# Exploring a minibinder against Acinetobacter immunity protein 26

The target is immunity protein 26 from Acinetobacter: MAINKRIKRKEGDITLIKLSNNSFCYGRVLAAPLFAFYNLNTSQPLLDIDQIIGKNVLFKVWVMKHAITSSRWEIIGNRNLDSNLISFPLFFKQDMFTKEFAIYDSRTSLEISAGYDECKSLERAAVWEPEHIEDRLKDFFEGNANKWVESLKPKL

The starting minibinder is: MKKEEAIEKMKKEVERIPDPEERKKALEAMEETIEKWDKYNPDDDDDDDDDEIELVQHFNYLLQFLVQ

Computed backbone of the complex, before any changes:
Amino acid sequence: MAINKRIKRKEGDITLIKLSNNSFCYGRVLAAPLFAFYNLNTSQPLLDIDQIIGKNVLFKVWVMKHAITSSRWEIIGNRNLDSNLISFPLFFKQDMFTKEFAIYDSRTSLEISAGYDECKSLERAAVWEPEHIEDRLKDFFEGNANKWVESLKPKL
Amino acid sequence: MKKEEAIEKMKKEVERIPDPEERKKALEAMEETIEKWDKYNPDDDDDDDDDEIELVQHFNYLLQFLVQ
Repeated sequence: MAINKRIKRKEGDITLIKLSNNSFCYGRVLAAPLFAFYNLNTSQPLLDIDQIIGKNVLFKVWVMKHAITSSRWEIIGNRNLDSNLISFPLFFKQDMFTKEFAIYDSRTSLEISAGYDECKSLERAAVWEPEHIEDRLKDFFEGNANKWVESLKPKL
Repeated sequence: MKKEEAIEKMKKEVERIPDPEERKKALEAMEETIEKWDKYNPDDDDDDDDDEIELVQHFNYLLQFLVQ
């Protein structure tokens, strides 16, 4: 009997993200747990990897590893990461009770006290559910605000 | 970070929640998060597989929706 191989998260993998039967988006596996998501929405699966990775990155956030290991997002290829995808973006944290802000460097785990203006252009230091990423992508390409993005914005 | 350490960090965040009903919902979310984590990250023999920061940061993410 064939052994059932477990899908592993691998840097440089390109993922096909099905939003509906006629709507597809694309992600890129970066240094764990980071993903990039391309500014590309197609009505049919696009399997030409070089077309996909030639698009601008829409956003980068942390996503639960089970996006890959559960097979929810199909792996359709792999390419080496170029230098703009190897770097670690800064994130912000905001304490749930004191409301104080910090800029978070995931490479060093350093937190530096910050203000709202410094954080408003950053993603929150948060590991997303893949289903919520799908909602975010759908909302973006339909021209709508996304409730998860709104909830994760810095609050005054 | 080890799994037990991650669970302790999550419990400490739950303990900061003053409202008992919100704290109960947060405990339930913590248990569900750990269960889903175990399903997709079965225990291997390698302690250097340090994904437990992901677990804690994901739980803190869920708290943003439960305790506001």

Every structure and outcome here comes from computer prediction, with nothing measured in a laboratory.

## The binder's third helix and its surroundings

What does K39Y/H58E/L63F/F65M do to the starting design? Binder His58 hydrogen-bonds to target Glu129 and the Val127 backbone, while binder Lys39 grazes target Arg6. Binder Leu63 rests on target Met96, and binder Phe65 on target Trp148, Ser151 and Leu152.

The mutant is computed to be strongly unfavorable, and no reliable complex emerges. A glutamate facing target Glu129 may be repelled, although any of the four mutations could contribute.

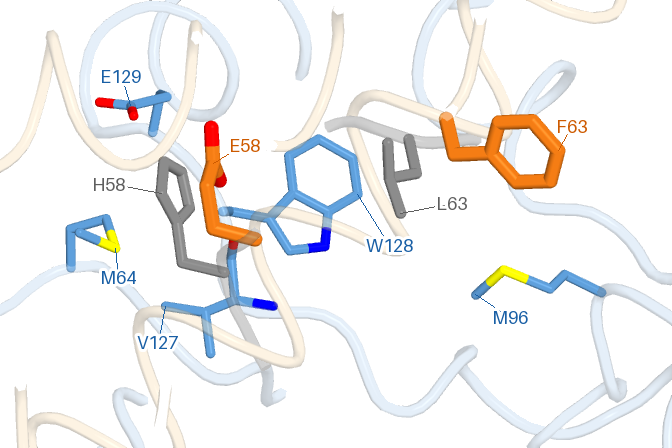
H58E and L63F near target Met96, Val127 and Glu129, with old side chains gray, new ones orange and target residues blue. Here and below, any dashes link polar atoms that lie close in one sampled model; the text goes by what most predictions agree on, which may be fewer bonds.

How does R16I/H58F/L63F/Q64D fare? Besides revisiting binder positions 58 and 63, it replaces Arg16, which forms a salt bridge with target Asp95, and Gln64, which hydrogen-bonds to target Arg124.

It is predicted to bind far more weakly, with no dependable placement. Phenylalanine keeps a ring at position 58 but cannot make histidine's hydrogen bonds, which may be part of the cost.

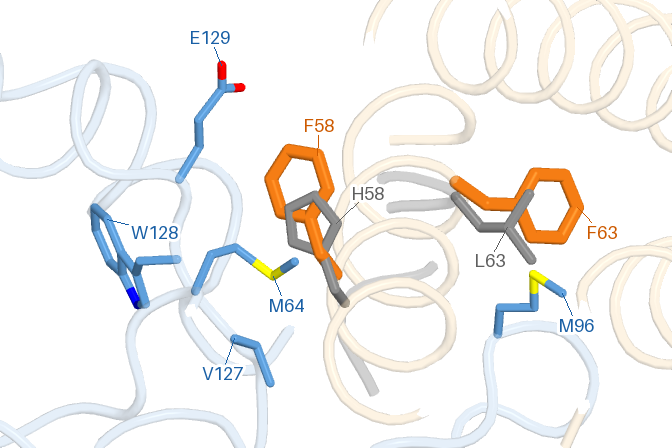
H58F and L63F near target Met64, Met96 and Glu129.

What about I17M/E54L/Y61F/F65K? Binder Ile17 brushes target Phe97, and binder Glu54 hydrogen-bonds to the backbone of target Lys65. Binder Tyr61 lies against target Ala126, Val127, Trp128 and Leu152 and hydrogen-bonds to target His132, one helical turn from binder Phe65.

The combination is computed to be very unfavorable, and its contacts are uncertain. One possible problem is a charged lysine facing the nonpolar surface of target Trp148.

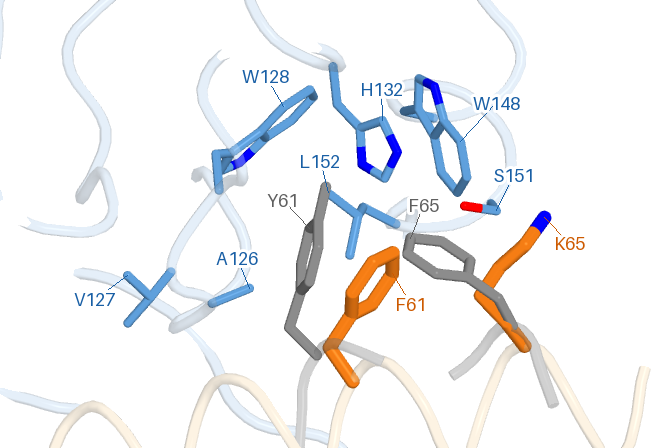
Y61F and F65K near target Trp128, His132 and Trp148.

What follows from P42E/E54W/Q57V/Y61V? Along with binder Glu54 and Tyr61, this changes Pro42, which touches target Arg6, and Gln57, which leans on target Trp62.

Predicted binding is much weaker. Binder Trp54 and Val57 both find packing, but the hydrogen bond from position 54 disappears, and binder Val61 reaches only target Ala126 and Leu152. The new nonpolar contacts apparently cannot repay what is lost.

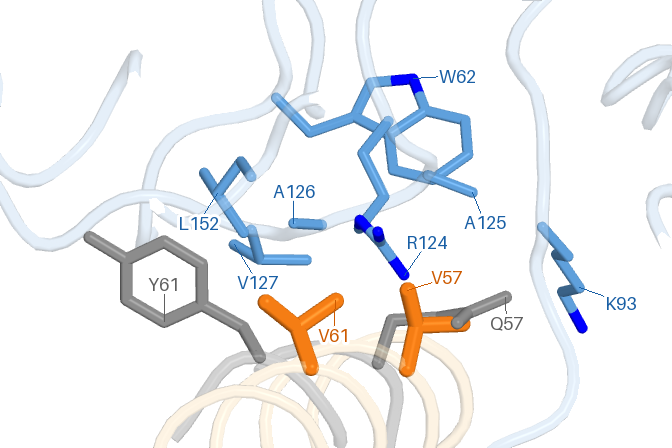
Y61V and Q57V near target Trp62, Ala126 and Leu152.

Does R16K/Q57M matter? It alters the binder arginine that meets target Asp95 and Phe97, and the glutamine beside target Trp62.

Predicted binding is essentially unchanged, so the starting design remains the current lead. Binder Lys16 keeps target Phe97 but loses the salt bridge, while binder Met57 adds target Tyr104. Either both effects are small or they cancel.

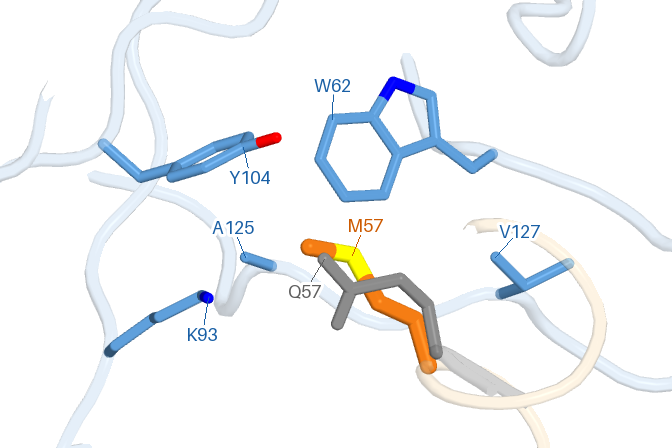
Q57M near target Trp62 and Tyr104.

Where does P42Q/D51Q/Y61V/V67Y land? Binder Pro42 and Tyr61 change again, now with Asp51, which pairs with target Lys65, and Val67, which touches target Met96.

This mutant is computed to be unfavorable. Binder Gln51 loses the salt bridge, though binder Asp44 takes it up, and binder Val61 again misses target Trp128 and His132. The earlier Y61V mutant falls further, so the accompanying mutations evidently matter too.

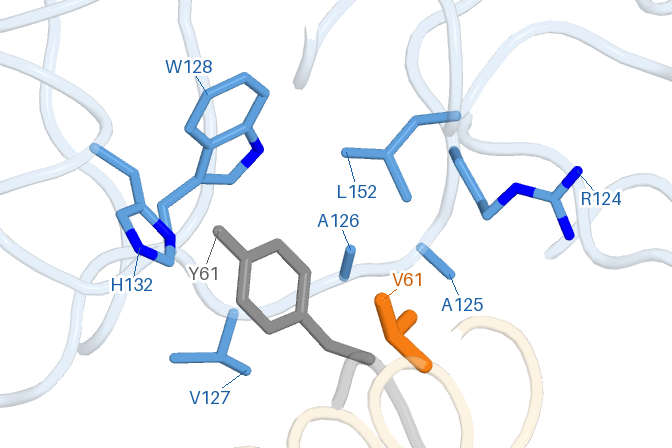
Y61V near target Ala126, Trp128 and His132.

## Around target His66 and Glu129

What is the effect of A29L/Y40K/H58D/Y61W? Binder Ala29 has no lasting target contact, and binder Tyr40 covers target His66 and Ser70. Binder His58 and Tyr61 hydrogen-bond to target Glu129 and His132, respectively.

The mutant is predicted to bind much more weakly and cannot be placed with confidence. Aspartate may be repelled by target Glu129, and tryptophan may be too bulky, but neither is tested alone.

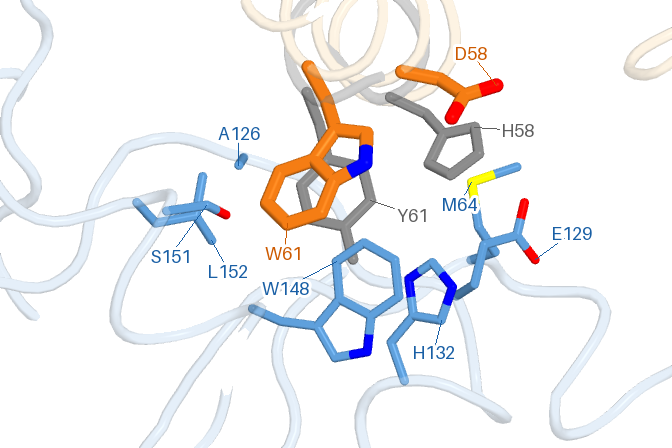
Y61W and H58D near target Glu129, His132 and Trp148.

How about K36Y/Q57L/H58T/F65R? Binder Lys36 touches target His66 and forms a salt bridge with target Glu129. The other three positions face target Trp62, Glu129 and Trp148, in that order.

The computed effect is strongly unfavorable, leaving no trustworthy structure. Changing both binder partners of target Glu129 at once could be costly.

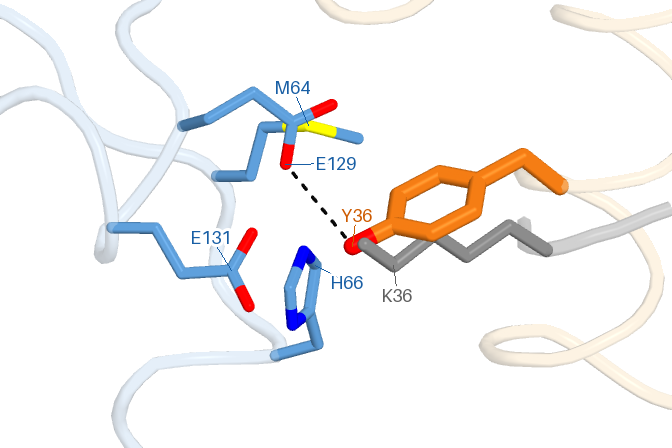
K36Y near target His66 and Glu129.

And if only those two partners change, in K36Y/H58P?

Binding is again predicted to be far weaker, with the arrangement unresolved. Proline removes histidine's hydrogen bonds and may also distort the third helix, since it lacks the backbone NH that helices rely on.

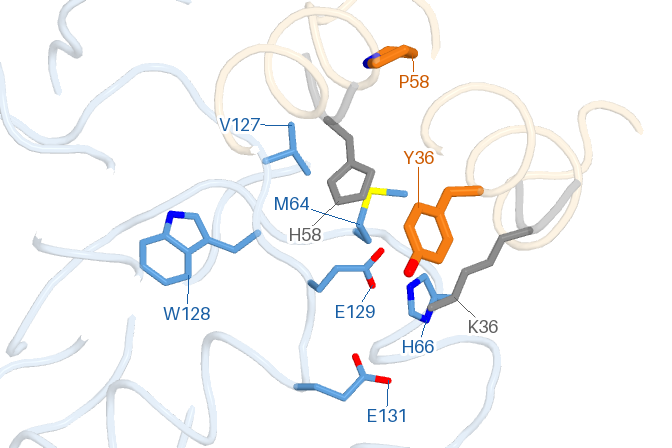
K36Y and H58P near target Met64, His66 and Glu129.

## From target Trp62 to Trp148

What happens with P42A/Q57Y, which replaces the binder proline against target Arg6 and the glutamine against target Trp62?

This mutant is predicted to bind more tightly and becomes the current lead, so both mutations carry forward. Binder Tyr57 spreads across target Trp62, Lys93, Tyr104, Ala125 and Ala126. It hydrogen-bonds to that lysine and pairs backbone to backbone with target Val127. Binder Ala42 has no persistent target contact, making the broad tyrosine ring the likelier contributor, though the two are not separated.

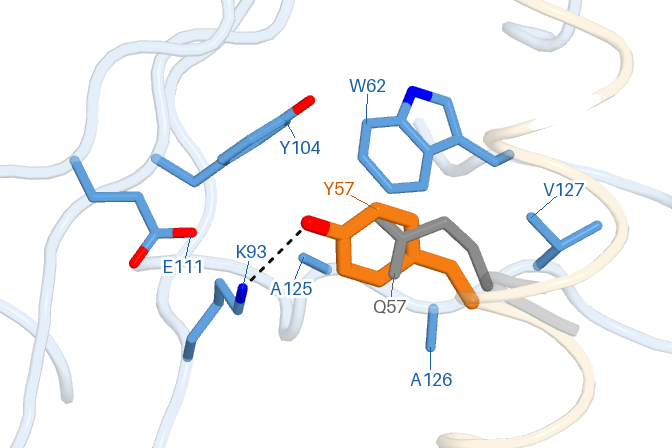
Q57Y near target Trp62, Lys93 and Tyr104.

How does the current lead respond to R16K/D51E/Y61R/Q64S? Binder Arg16 pairs with target Asp95, and binder Asp51 now only skims target Lys65. Binder Tyr61 has added a hydrogen bond to the target's Glu129 backbone, and binder Gln64 bonds to target Arg124.

The change is computed to be highly unfavorable. Binder Arg61 keeps the bond to target His132 but not the backbone bond, and binder Ser64 falls short of target Arg124. A positive charge may also suit the largely nonpolar site around position 61 poorly.

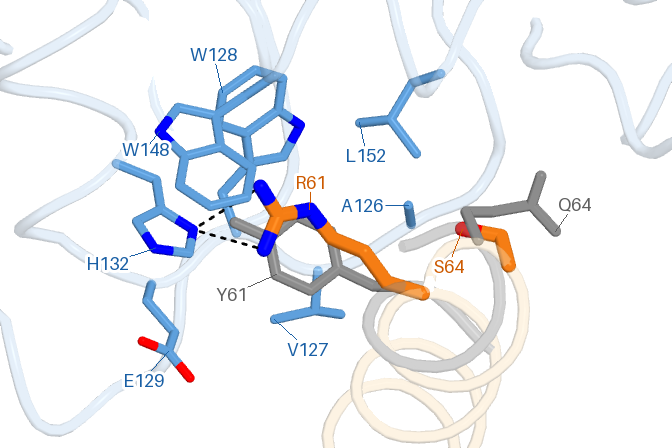
Y61R and Q64S near target Trp128, His132 and Leu152.

What comes of E13P/K36H/D51G/Y61H? Binder Glu13 and Asp51 lightly touch target Phe97 and Lys65, respectively. Binder Lys36 pairs with target Glu129, and binder Tyr61 spans target Ala126 and Leu152.

Much weaker binding is predicted. Binder His61 still bonds to target His132 but loses target Ala126 and Leu152. The smaller ring may underfill the site, while proline and glycine may destabilize their helices.

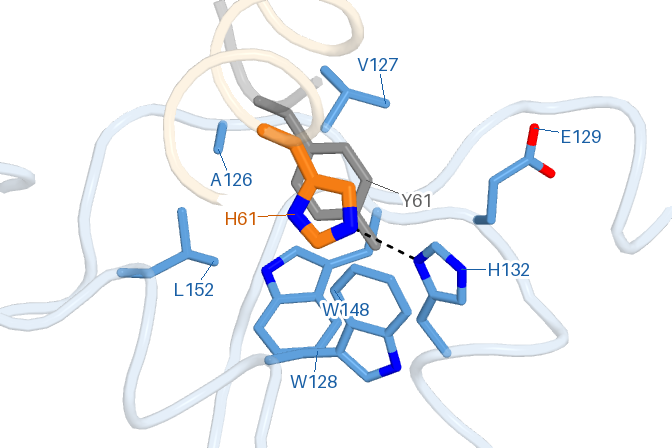
Y61H near target Ala126, His132 and Leu152.

Which way does E13W/Y57L/H58L/Y61N go? Binder Glu13 is peripheral, while binder Tyr57, His58 and Tyr61 all hydrogen-bond to the target's loop around Val127.

It is computed to be very unfavorable, with no credible bound arrangement. Losing three neighboring rings and their side-chain hydrogen bonds plausibly dismantles the center of the interface.

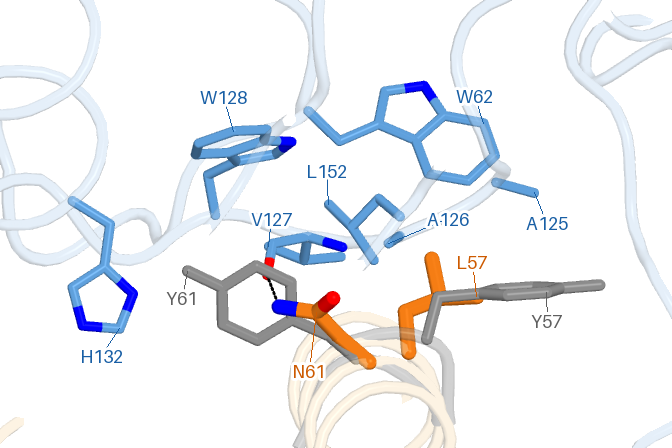
Y57L and Y61N near target Trp62, Val127 and His132.

What does E13Y/F65E bring? Binder Glu13 just reaches target Phe97, and binder Phe65 covers target Trp148, Ser151 and Leu152.

The mutant is predicted to bind more weakly. Binder Tyr13 settles against target Met96 and Phe97, but binder Glu65 retains only target Trp148, and binder Arg16 loses its salt bridge. Lost nonpolar packing at position 65 may outweigh the new contact.

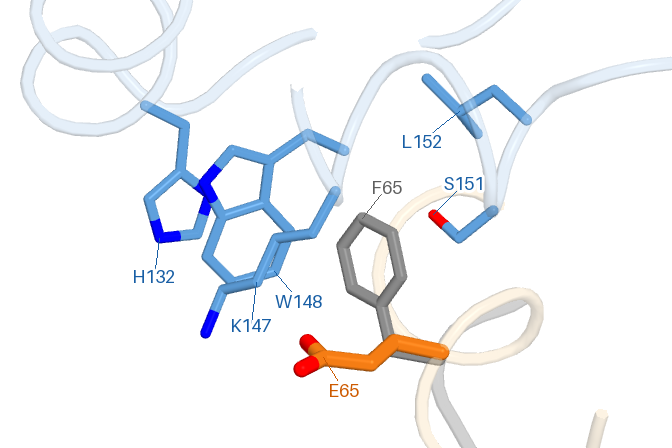
F65E near target Trp148, Ser151 and Leu152.

## Target His132 and the Met96 loop

What should we expect from K36I/Y61F/L63Y/V67L? Binder Lys36 forms a salt bridge with target Glu129, and binder Tyr61 hydrogen-bonds to target His132 and the Glu129 backbone. Binder Leu63 and Val67 both touch target Met96.

The set is computed to be favorable, and all four mutations join the current lead. Binder Phe61 gives up the hydrogen bonds but nestles among target Ala126, Trp128, His132, Trp148 and Leu152, suggesting that the ring matters more than the hydroxyl. Binder Ile36 rests on target Glu129, binder Tyr63 and Phe59 meet target Met96, and binder Leu67 loses contact. Binder Gln64 gains a hydrogen bond to target Lys155. No single mutation can be credited.

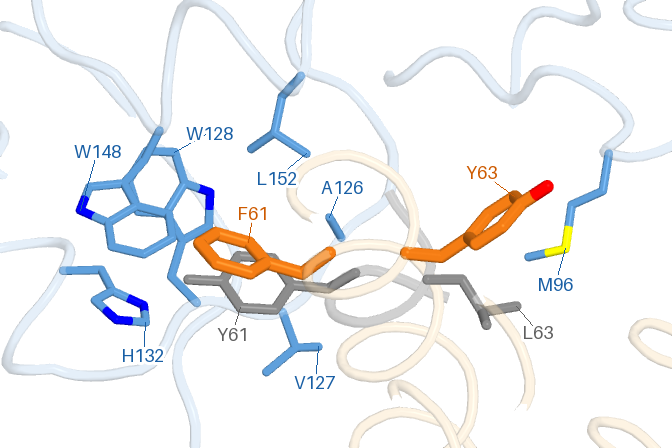
Y61F and L63Y near target Met96, Trp128 and His132.

How does I17F/Q68N compare? In the current lead, binder Ile17 touches target Met96, and binder Gln68 lies along target Ser151 and Lys155.

Predicted binding weakens. Binder Phe17 adds target Phe97, and binder Asn68 bonds to the target's Ser151 backbone, but binder Gln64 loses its hydrogen bonds to target Arg124 and Lys155. Shortening residue 68 may disturb this polar network.

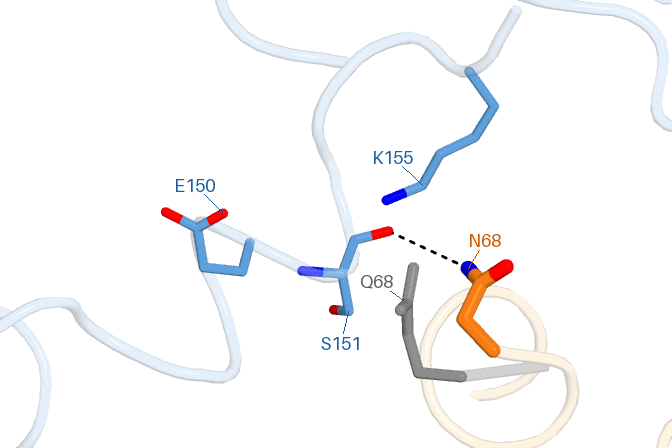
Q68N near target Ser151 and Lys155.

What if the pair is instead I17F/Y63L, changing two binder residues that touch target Met96?

The computed effect is about neutral, and neither mutation is kept. Binder Phe17 again reaches target Phe97, while binder Leu63 only grazes target Met96 and binder Leu67 moves against it. This points toward Q68N as the previous mutant's liability, although Y63L could be masking a cost of I17F.

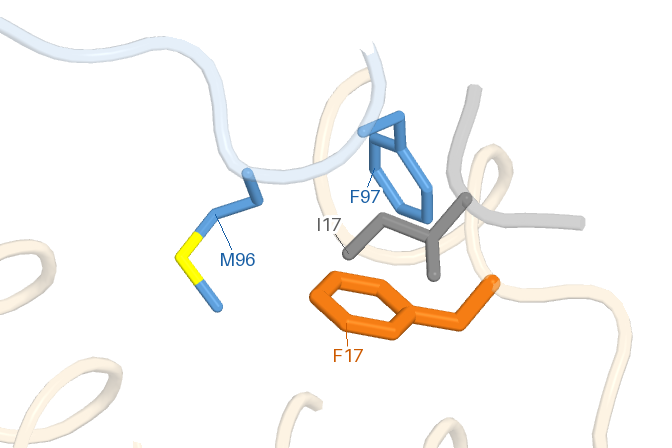
I17F near target Met96 and Phe97.

## The whole interface

The best design carries K36I/P42A/Q57Y/Y61F/L63Y/V67L and is predicted to bind far more tightly than the start, in a confidently modelled complex.

Its sequence is: MKKEEAIEKMKKEVERIPDPEERKKALEAMEETIEIWDKYNADDDDDDDDDEIELVYHFNFLYQFLLQ

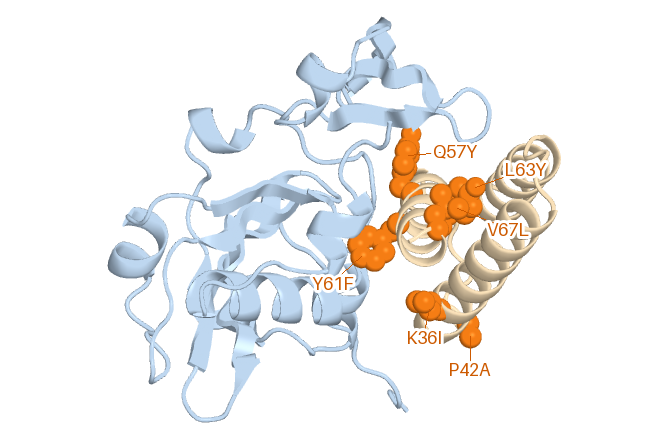
The final complex, with the target pale blue, the binder pale orange and side chains that differ from the start as orange spheres.

The predictions favor a binder whose third helix lays a row of rings along the target. Tyrosine suits position 57, between target Trp62 and Lys93. Histidine suits position 58, bonding to the target's Val127 backbone. Phenylalanine or tyrosine fits position 61, against target Trp128 and His132, and phenylalanine fits position 65, against target Trp148. Polar support comes from binder Glu54, facing target Lys65, and binder Gln64 and Gln68, near target Lys155. Binder positions 16, 17, 36, 42, 63 and 67 appear more tolerant.

The predictions disfavor every mutant that replaces binder His58 or Phe65, or puts a smaller or charged side chain at position 61. Proline or glycine within the helices also looks risky. Because these mutations always come with others, each warning is an inference from the pattern.